Designing a minibinder against a cyanobacterial DUF5069 protein

The target is a DUF5069 domain-containing protein from an unclassified member of the Cyanobacteriota, and the sequence used here may be a single domain of it.

Target sequence: MSPTSPREGTETVAGIGWMARMIDKARLDAQGELAQFDLVYPCPMDRRLLEQLGIDGPAFQQVVLANETDEAIVAELQSRNLLPA

Its binding site combines helices, which supply Arg21, Lys25, Phe37, Pro44, Met45, Arg47, Arg48, Glu51 and Gln52, with loops, which supply Glu8, Gly9, Thr10, Gly17, Trp18, Asp38, Leu39, Val40 and Cys43.

The starting binder has 94 residues: MSEKFFLFDLSESGKDDKREMKKFLKIPSKLSVSKIDYIIIREVNGEIEGVGVAERISEKKLKVVFLKSSDSNFKEKVREHIKKEFKGDVEIEV

Folding the sequences together gives this model.
């Protein structure tokens, strides 16, 4: 079973650009499958977004792994006051 | 008004991330990914309002190869920010 490459940087989650891509990268990284795409988590753009959210790379990755959908990830970030309700 | 600058070293970024960054930041297609060694971002109130790209020409020299901002002083702000980040150890060609 071949993993799908991360979504494009322009695709939004909760109206936030790069978020979709960062979610996919975090999940692929945890599966040991990101390197096959010649990608790194967190990259500079991931780090910029993580700073805006107020969460570090490992913590964000745990939120992603605990939640199966973008909507659930957004809800968890909102519950932590890292995104507006 | 909240103004923040970021300088990102792209030496560790994969080519696909560089291409996506180019697209996301609207860096011109004519600028080769191989010349994108540093990206400078100016944010105003959390929104990207300025983008700069620098190429490393030599150990102590950077060349700014792309600038775009609504701020007429952006060129000098980028120069100042690069000087700060490298503690004055690099020459900057714009």
């Amino acid at each position: 079973m071949s993993p799908t490459s991360p979504r494009e940087g322009t695709e939004t989650v909760a109206g936030i650009g790069w978020m979709a891509r960062m979610i996919d990268k975090a999940r692929l990284d945890a599966q040991g499958e990101l390197a096959q795409f010649d990608l790194v988590y967190p990259c500079p753009m991931d780090r910029r977004l993580l700073e805006q959210l107020g969460i570090d790379g490992p913590a964000f990755q745990q939120v992603v792994l605990a939640n199966e959908t973008d909507e659930a990830i957004v809800a968890e970030l909102q519950s932590r006051n890292l995104l507006p309700a | 008004m909240s103004e923040k600058f970021f300088l990102f070293d792209l030496s560790e970024s994969g080519k696909d991330d560089k291409r996506e960054m180019k697209k996301f930041l609207k860096i011109p297609s004519k600028l080769s990914v191989s010349k994108i060694d540093y990206i400078i971002i100016r944010e105003v109130n959390g929104e990207i309002e300025g983008v700069g790209v620098a190429e490393r020409i030599s150990e102590k020299k950077l060349k700014v190869v792309f600038l775009k901002s609504s701020d007429s002083n952006f060129k000098e702000k980028v120069r100042e920010h690069i000087k700060k980040e490298f503690k004055g150890d690099v020459e900057i060609e714009v």

Each mutant is made from the best design so far, called the template, and compared with it. Mutations always refer to the binder. All structures and outcomes here are computed predictions, and none has been checked by experiment.

The first mutation, p.Glu43Tyr, is flagged for a possible loss of affinity. In the template, Glu43 on the binder's second strand forms a salt bridge with target Arg48 and a hydrogen bond with target Gln52. The mutant cannot be placed reliably on the target. Tyrosine is bulkier and uncharged, so losing the charge pair is a plausible cause.

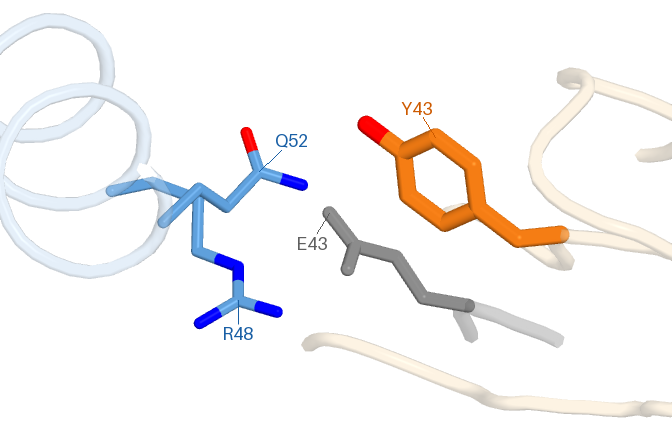
The p.Glu43Tyr site with target Arg48 and Gln52, showing the old side chain in gray, the new one in orange and target residues in blue. Dashes in these pictures mark polar contacts in a single prediction; the text follows the consensus of the predictions, so the two can differ.

Should p.Asp17His be made, recognition of the target is predicted to deteriorate sharply. Asp17, on the binder's first helix, pairs with the target's Arg21 and Lys25 and rests against its Leu39 and Cys43. With histidine, the binding arrangement becomes uncertain. A largely neutral ring is probably a poor substitute for a carboxylate between positive side chains.

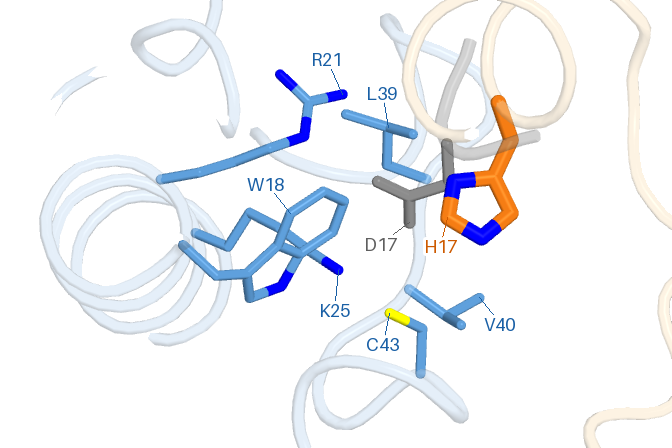
The p.Asp17His site with target Arg21, Lys25, Leu39 and Cys43.

In silico, the affinity of p.Ile41Lys declines relative to the template. Ile41, on the binder's second strand, only grazes target Met45 and Arg48, and the mutant finds no dependable position. Such light contact explains little, although lysine may be repelled by Arg48 or support the strand less well.

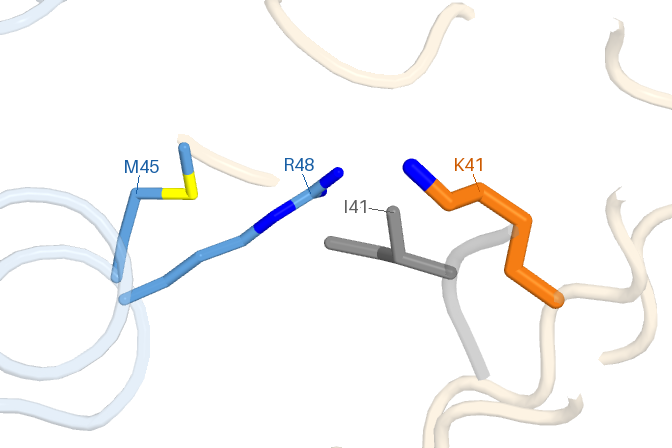
The p.Ile41Lys site with target Met45 and Arg48.

The p.Phe24Glu change is expected to hurt binding badly. Phe24, on the binder's first helix, lies against target Gly17, Trp18 and Met45, and the mutant has no well-defined bound structure. This patch is largely nonpolar, so a carboxylate would presumably give up water without gaining a partner.

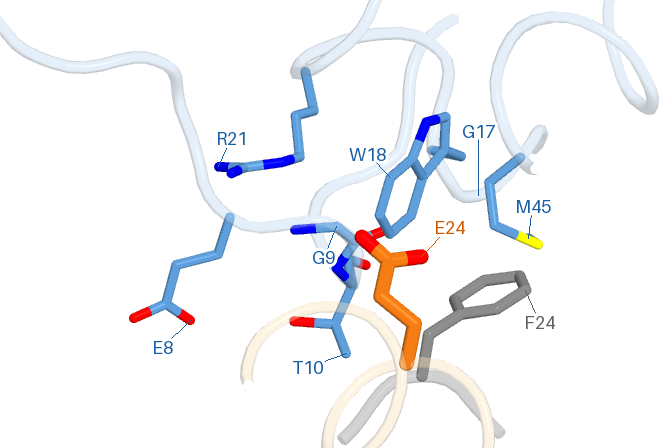
The p.Phe24Glu mutant laid onto the template's pose, with target Gly17, Trp18 and Met45.

For p.Glu20Ser, the flag is a possible large gain in affinity. Glu20, on the binder's first helix, sits close to the like charge of target Glu8. Serine hydrogen-bonds to Glu8 instead, while keeping the hydrogen bond to the target's Gly9 backbone and the packing against its Trp18 and Arg21. Exchanging repulsion for a hydrogen bond probably accounts for much of the gain.

The interface also shifts. Binder Glu12 reaches target Pro44 and Arg47, and binder Phe8 meets target Met45, while binder Leu10 and Met21 leave Pro44 and binder Asp17 leaves target Cys43. This mutant becomes the template.

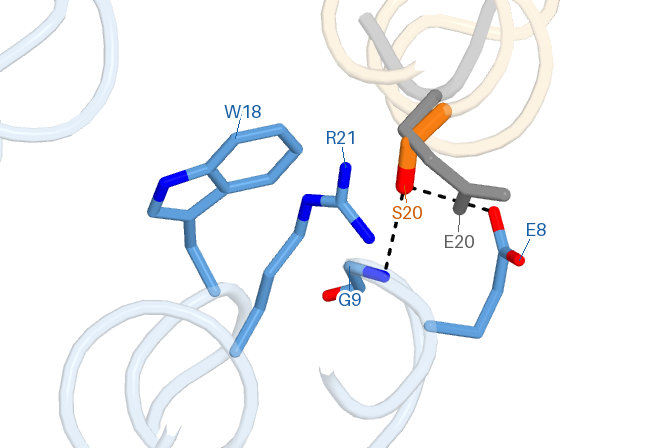
The p.Glu20Ser site with target Glu8, Gly9, Trp18 and Arg21.

If p.Ser20Phe is introduced, predicted recognition falls steeply. Binder Ser20 hydrogen-bonds to target Glu8 and the Gly9 backbone, whereas the phenylalanine mutant cannot be positioned with any certainty. The ring can make neither bond and is probably too large for the space beside target Trp18 and Arg21.

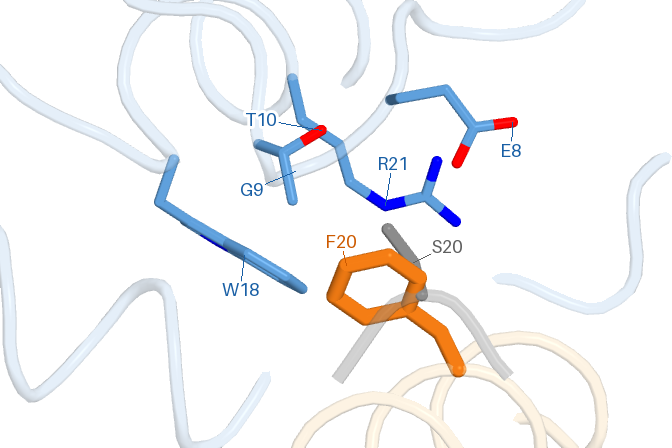
The p.Ser20Phe site with target Glu8, Gly9, Trp18 and Arg21.

The computed affinity of p.Glu12Lys lies far below the template's. Glu12, in a binder loop, leans on target Pro44 and forms a salt bridge with target Arg47. Lysine keeps no lasting contact, as one might expect of a positive charge offered to an arginine. Binder Ser20 also trades its hydrogen bond with target Glu8 for one with target Arg21.

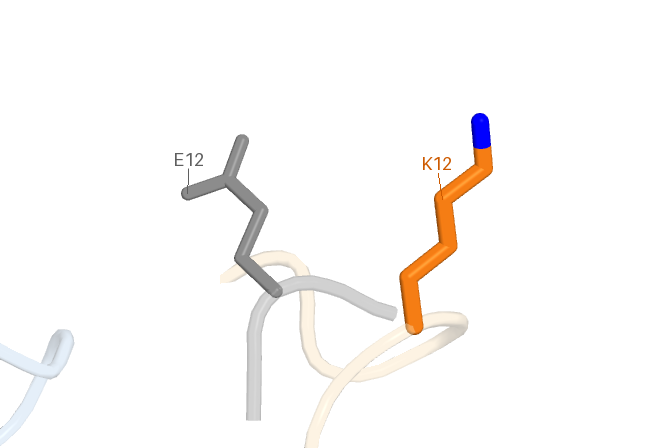
The p.Glu12Lys site, with the template binder laid onto the new pose and no target residue near enough to draw.

The p.Ser20Gln change is predicted to weaken binding greatly. Glutamine still bonds to the target's Gly9 backbone and touches its Glu8, Trp18 and Arg21, but the hydrogen bond to Glu8 disappears, as does binder Arg19's salt bridge to that residue. Since glutamine is neutral, removing the original charge is evidently not enough. Serine's short reach seems to matter too.

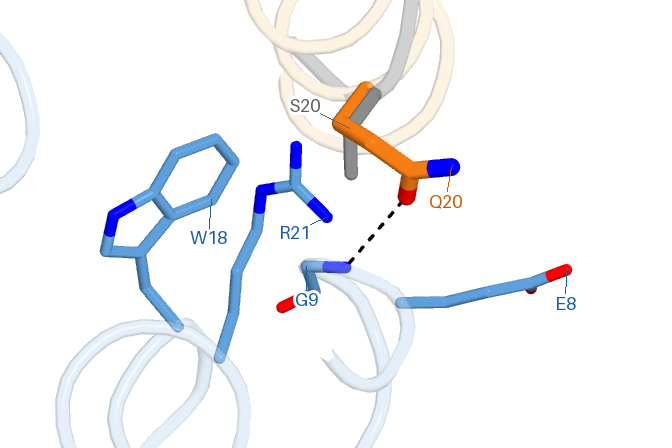
The p.Ser20Gln site with target Glu8, Gly9, Trp18 and Arg21.

With p.Asp17Ala, the flag is a possible large loss of affinity. In this template, binder Asp17 pairs with target Arg21 and Lys25, despite lying near the like charge of target Asp46. Alanine cannot form these salt bridges, and no trustworthy complex emerges. As a small residue also fares poorly, bulk alone is unlikely to explain the histidine result.

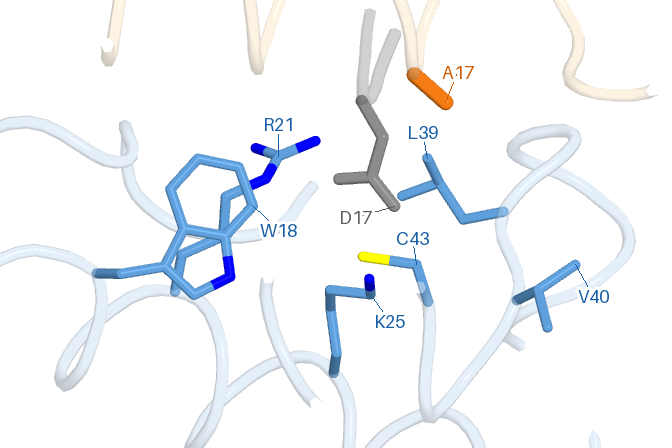
The p.Asp17Ala mutant laid onto the template's pose, with target Arg21, Lys25 and Leu39.

Should p.Asp17Gln be made, recognition is expected to deteriorate markedly. Glutamine can form hydrogen bonds, but it is longer than aspartate and has no charge to offer target Arg21 and Lys25. The mutant's placement is again unresolved, suggesting that polarity alone does not suffice.

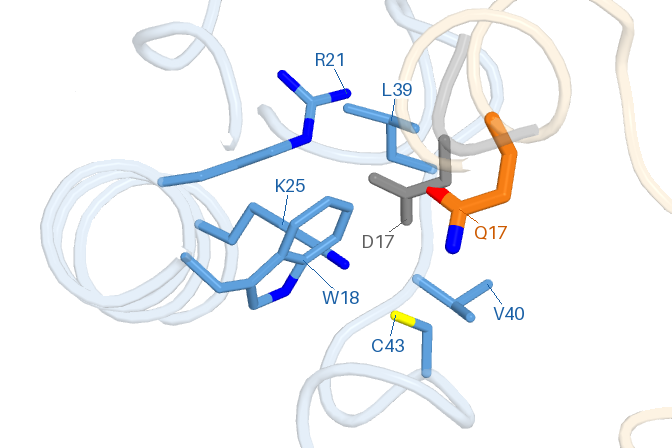
The p.Asp17Gln site with target Arg21, Lys25 and Leu39.

In silico, p.Phe24Val has an affinity on par with the template. Binder Phe24 now covers target Gly9, Thr10, Gly17, Trp18 and Met45, and valine gives up Gly17 and Met45. Binder Leu25 moves against Met45, however, and binder Lys15 gains a backbone hydrogen bond with target Asp38. These adjustments may compensate, so an aromatic ring appears dispensable. The template keeps Phe24.

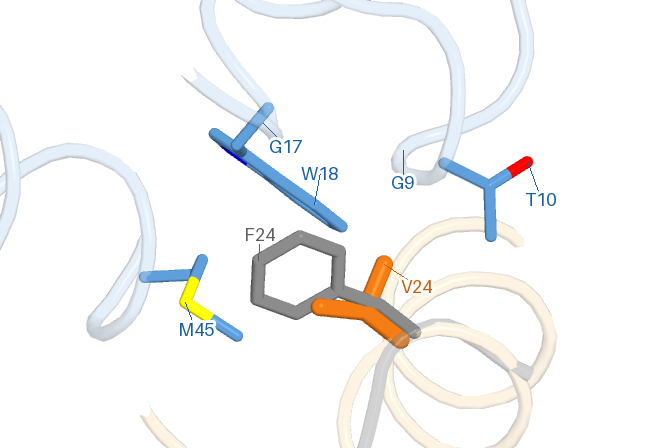
The p.Phe24Val site with target Gly9, Thr10, Gly17, Trp18 and Met45.

The p.Glu12Gln change hurts modelled binding severely. Glutamine has nearly the shape of glutamate, yet it holds neither the contact with target Pro44 nor the link to target Arg47. Taken with the lysine mutant, this suggests that the negative charge is what ties this binder loop to the target.

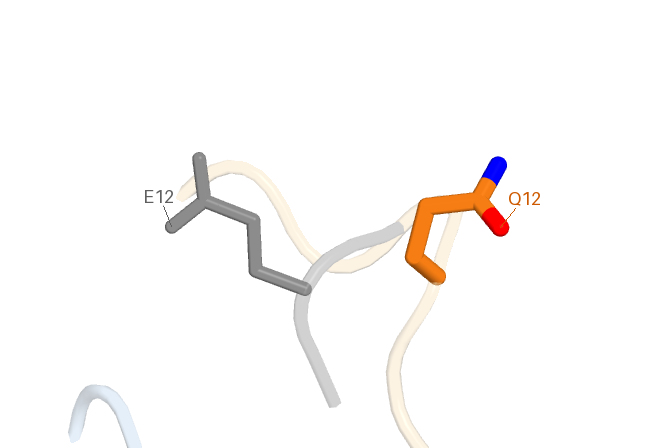
The p.Glu12Gln site, with the template binder laid onto the new pose and no target residue near enough to draw.

The mutation p.Phe24Arg is flagged for a possible steep drop in affinity. Of the patch that binder Phe24 covers, arginine touches only target Gly9. Binder Phe8 and Glu12 also leave target Pro44, and Glu12 loses its salt bridge to target Arg47. With valine tolerated and both charged residues disfavored, position 24 appears to need a hydrophobic side chain.

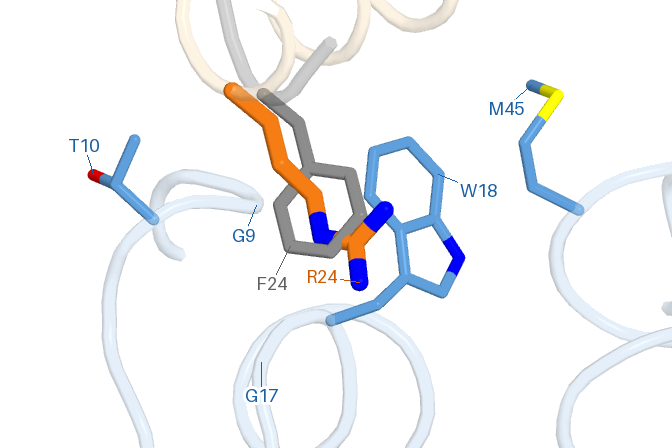
The p.Phe24Arg site with target Gly9, Thr10, Gly17, Trp18 and Met45.

If p.Asp17Glu is made, predicted recognition worsens greatly. Glutamate preserves the salt bridges to target Arg21 and Lys25 and even adds contact with target Cys43. However, binder Glu12 loses target Pro44 and Arg47, and binder Asp16 loses its backbone hydrogen bond to Arg21. The extra methylene may displace the binder, implying that position 17 needs aspartate's length as well as its charge.

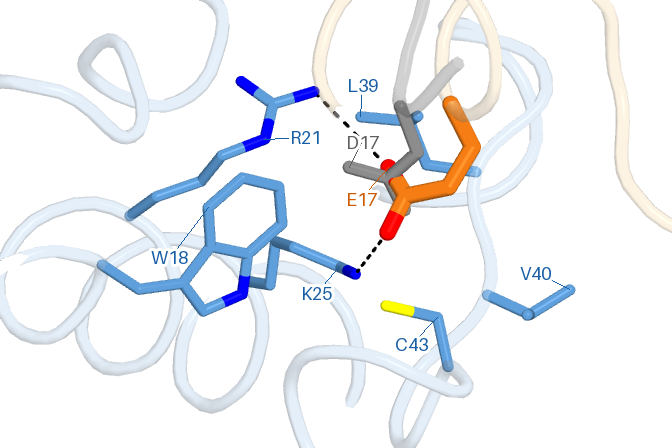
The p.Asp17Glu site with target Arg21, Lys25, Leu39 and Cys43.

The modelled affinity of p.Arg19Glu falls well below the template's. Arg19, on the binder's first helix, forms a salt bridge with target Glu8, although it also lies near the positive target Arg21. Glutamate makes no persistent contact, and binder Glu12 and Phe24 slip from target Pro44 and Thr10, respectively. The lost pairing with Glu8 probably outweighs any relief near Arg21.

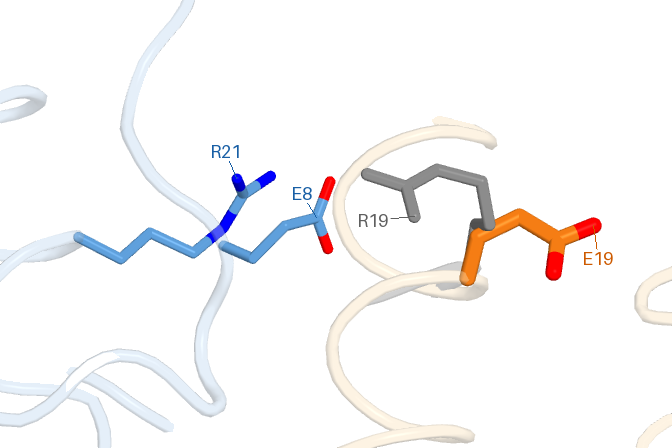
The p.Arg19Glu site with target Glu8 and Arg21.

The p.Asn45Asp change is predicted to help binding. Position 45 lies in a binder loop, and neither residue there makes lasting contact with the target. Elsewhere, binder Lys15 and Asp16 gain backbone hydrogen bonds with target Asp38, while binder Phe8 leaves target Met45 and binder Ile48 leaves target Arg48. The effect seems indirect, and the contacts do not reveal its cause. This mutant becomes the template, carrying Ser20 and Asp45.

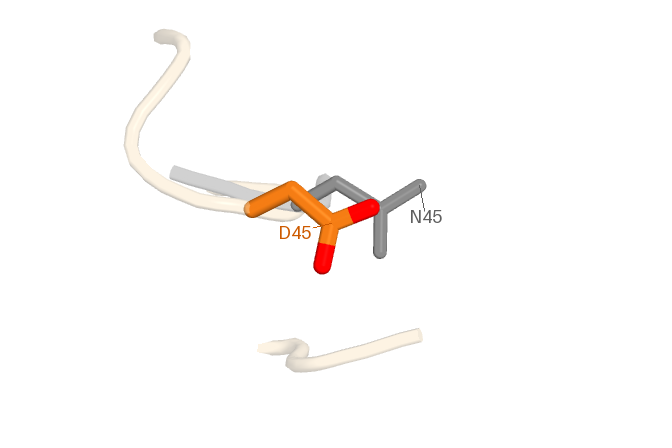
The p.Asn45Asp site, with no target residue near enough to draw.

For p.Arg19Ser, the flag is a possible major loss of affinity. Serine gives up the salt bridge to target Glu8 and makes no steady replacement. Binder Lys15 also lets go of target Asp38, and binder Glu12 of target Pro44. Because a neutral residue is disfavored just as glutamate is, arginine's attraction to Glu8 seems valuable in itself.

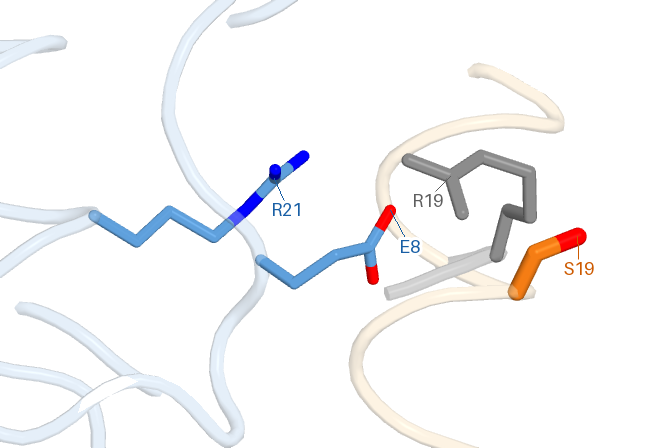
The p.Arg19Ser site with target Glu8 and Arg21.

Should p.Phe8Leu be made, recognition is predicted to improve. Phe8, on the binder's first strand, rests on target Pro44 and Arg48, whereas leucine rests on Pro44 and Met45. The smaller, branched side chain may fit this nonpolar surface better. The gain comes even though binder Lys4 loses a salt bridge to target Glu51 and binder Asp17 shifts its packing from target Leu39 to Lys25. This mutation is kept.

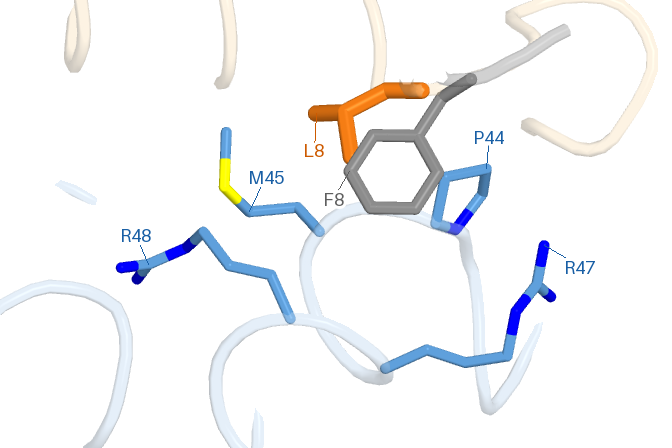
The p.Phe8Leu site with target Pro44, Met45, Arg47 and Arg48.

The best design overall combines p.Glu20Ser, p.Asn45Asp and p.Phe8Leu. It is predicted to bind far better than the starting design, and its interface is modelled with confidence.

Final sequence: MSEKFFLLDLSESGKDDKRSMKKFLKIPSKLSVSKIDYIIIREVDGEIEGVGVAERISEKKLKVVFLKSSDSNFKEKVREHIKKEFKGDVEIEV

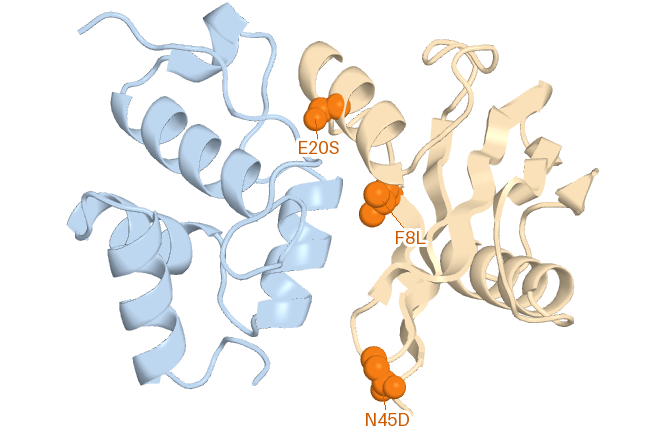
The whole final complex, with the target in pale blue, the binder in pale orange and the side chains that differ from the start as orange spheres.

The predictions favor a binder that meets this target's charges with partners of the right sign and length. On the binder's first helix, Asp17 pairs with target Arg21 and Lys25, supported by Asp16 at Arg21, while Arg19 and the small, hydrogen-bonding Ser20 engage target Glu8. Beyond that helix, binder Glu12 pairs with target Arg47, and binder Glu43 with target Arg48 and Gln52.

They also favor hydrophobic cover for the target's Trp18, Pro44 and Met45. In the final binder this comes from Leu8, Met21, Leu25, Ile41 and Phe24, where valine does about as well. Away from direct contact, aspartate is preferred to asparagine at binder position 45.

The changes to avoid in the binder, on these predictions, are a charge at position 24, lysine at 41, a long or bulky side chain at 20, and loss of the charge at 12, 17, 19 or 43. At position 17, even the conservative step from aspartate to glutamate is strongly disfavored.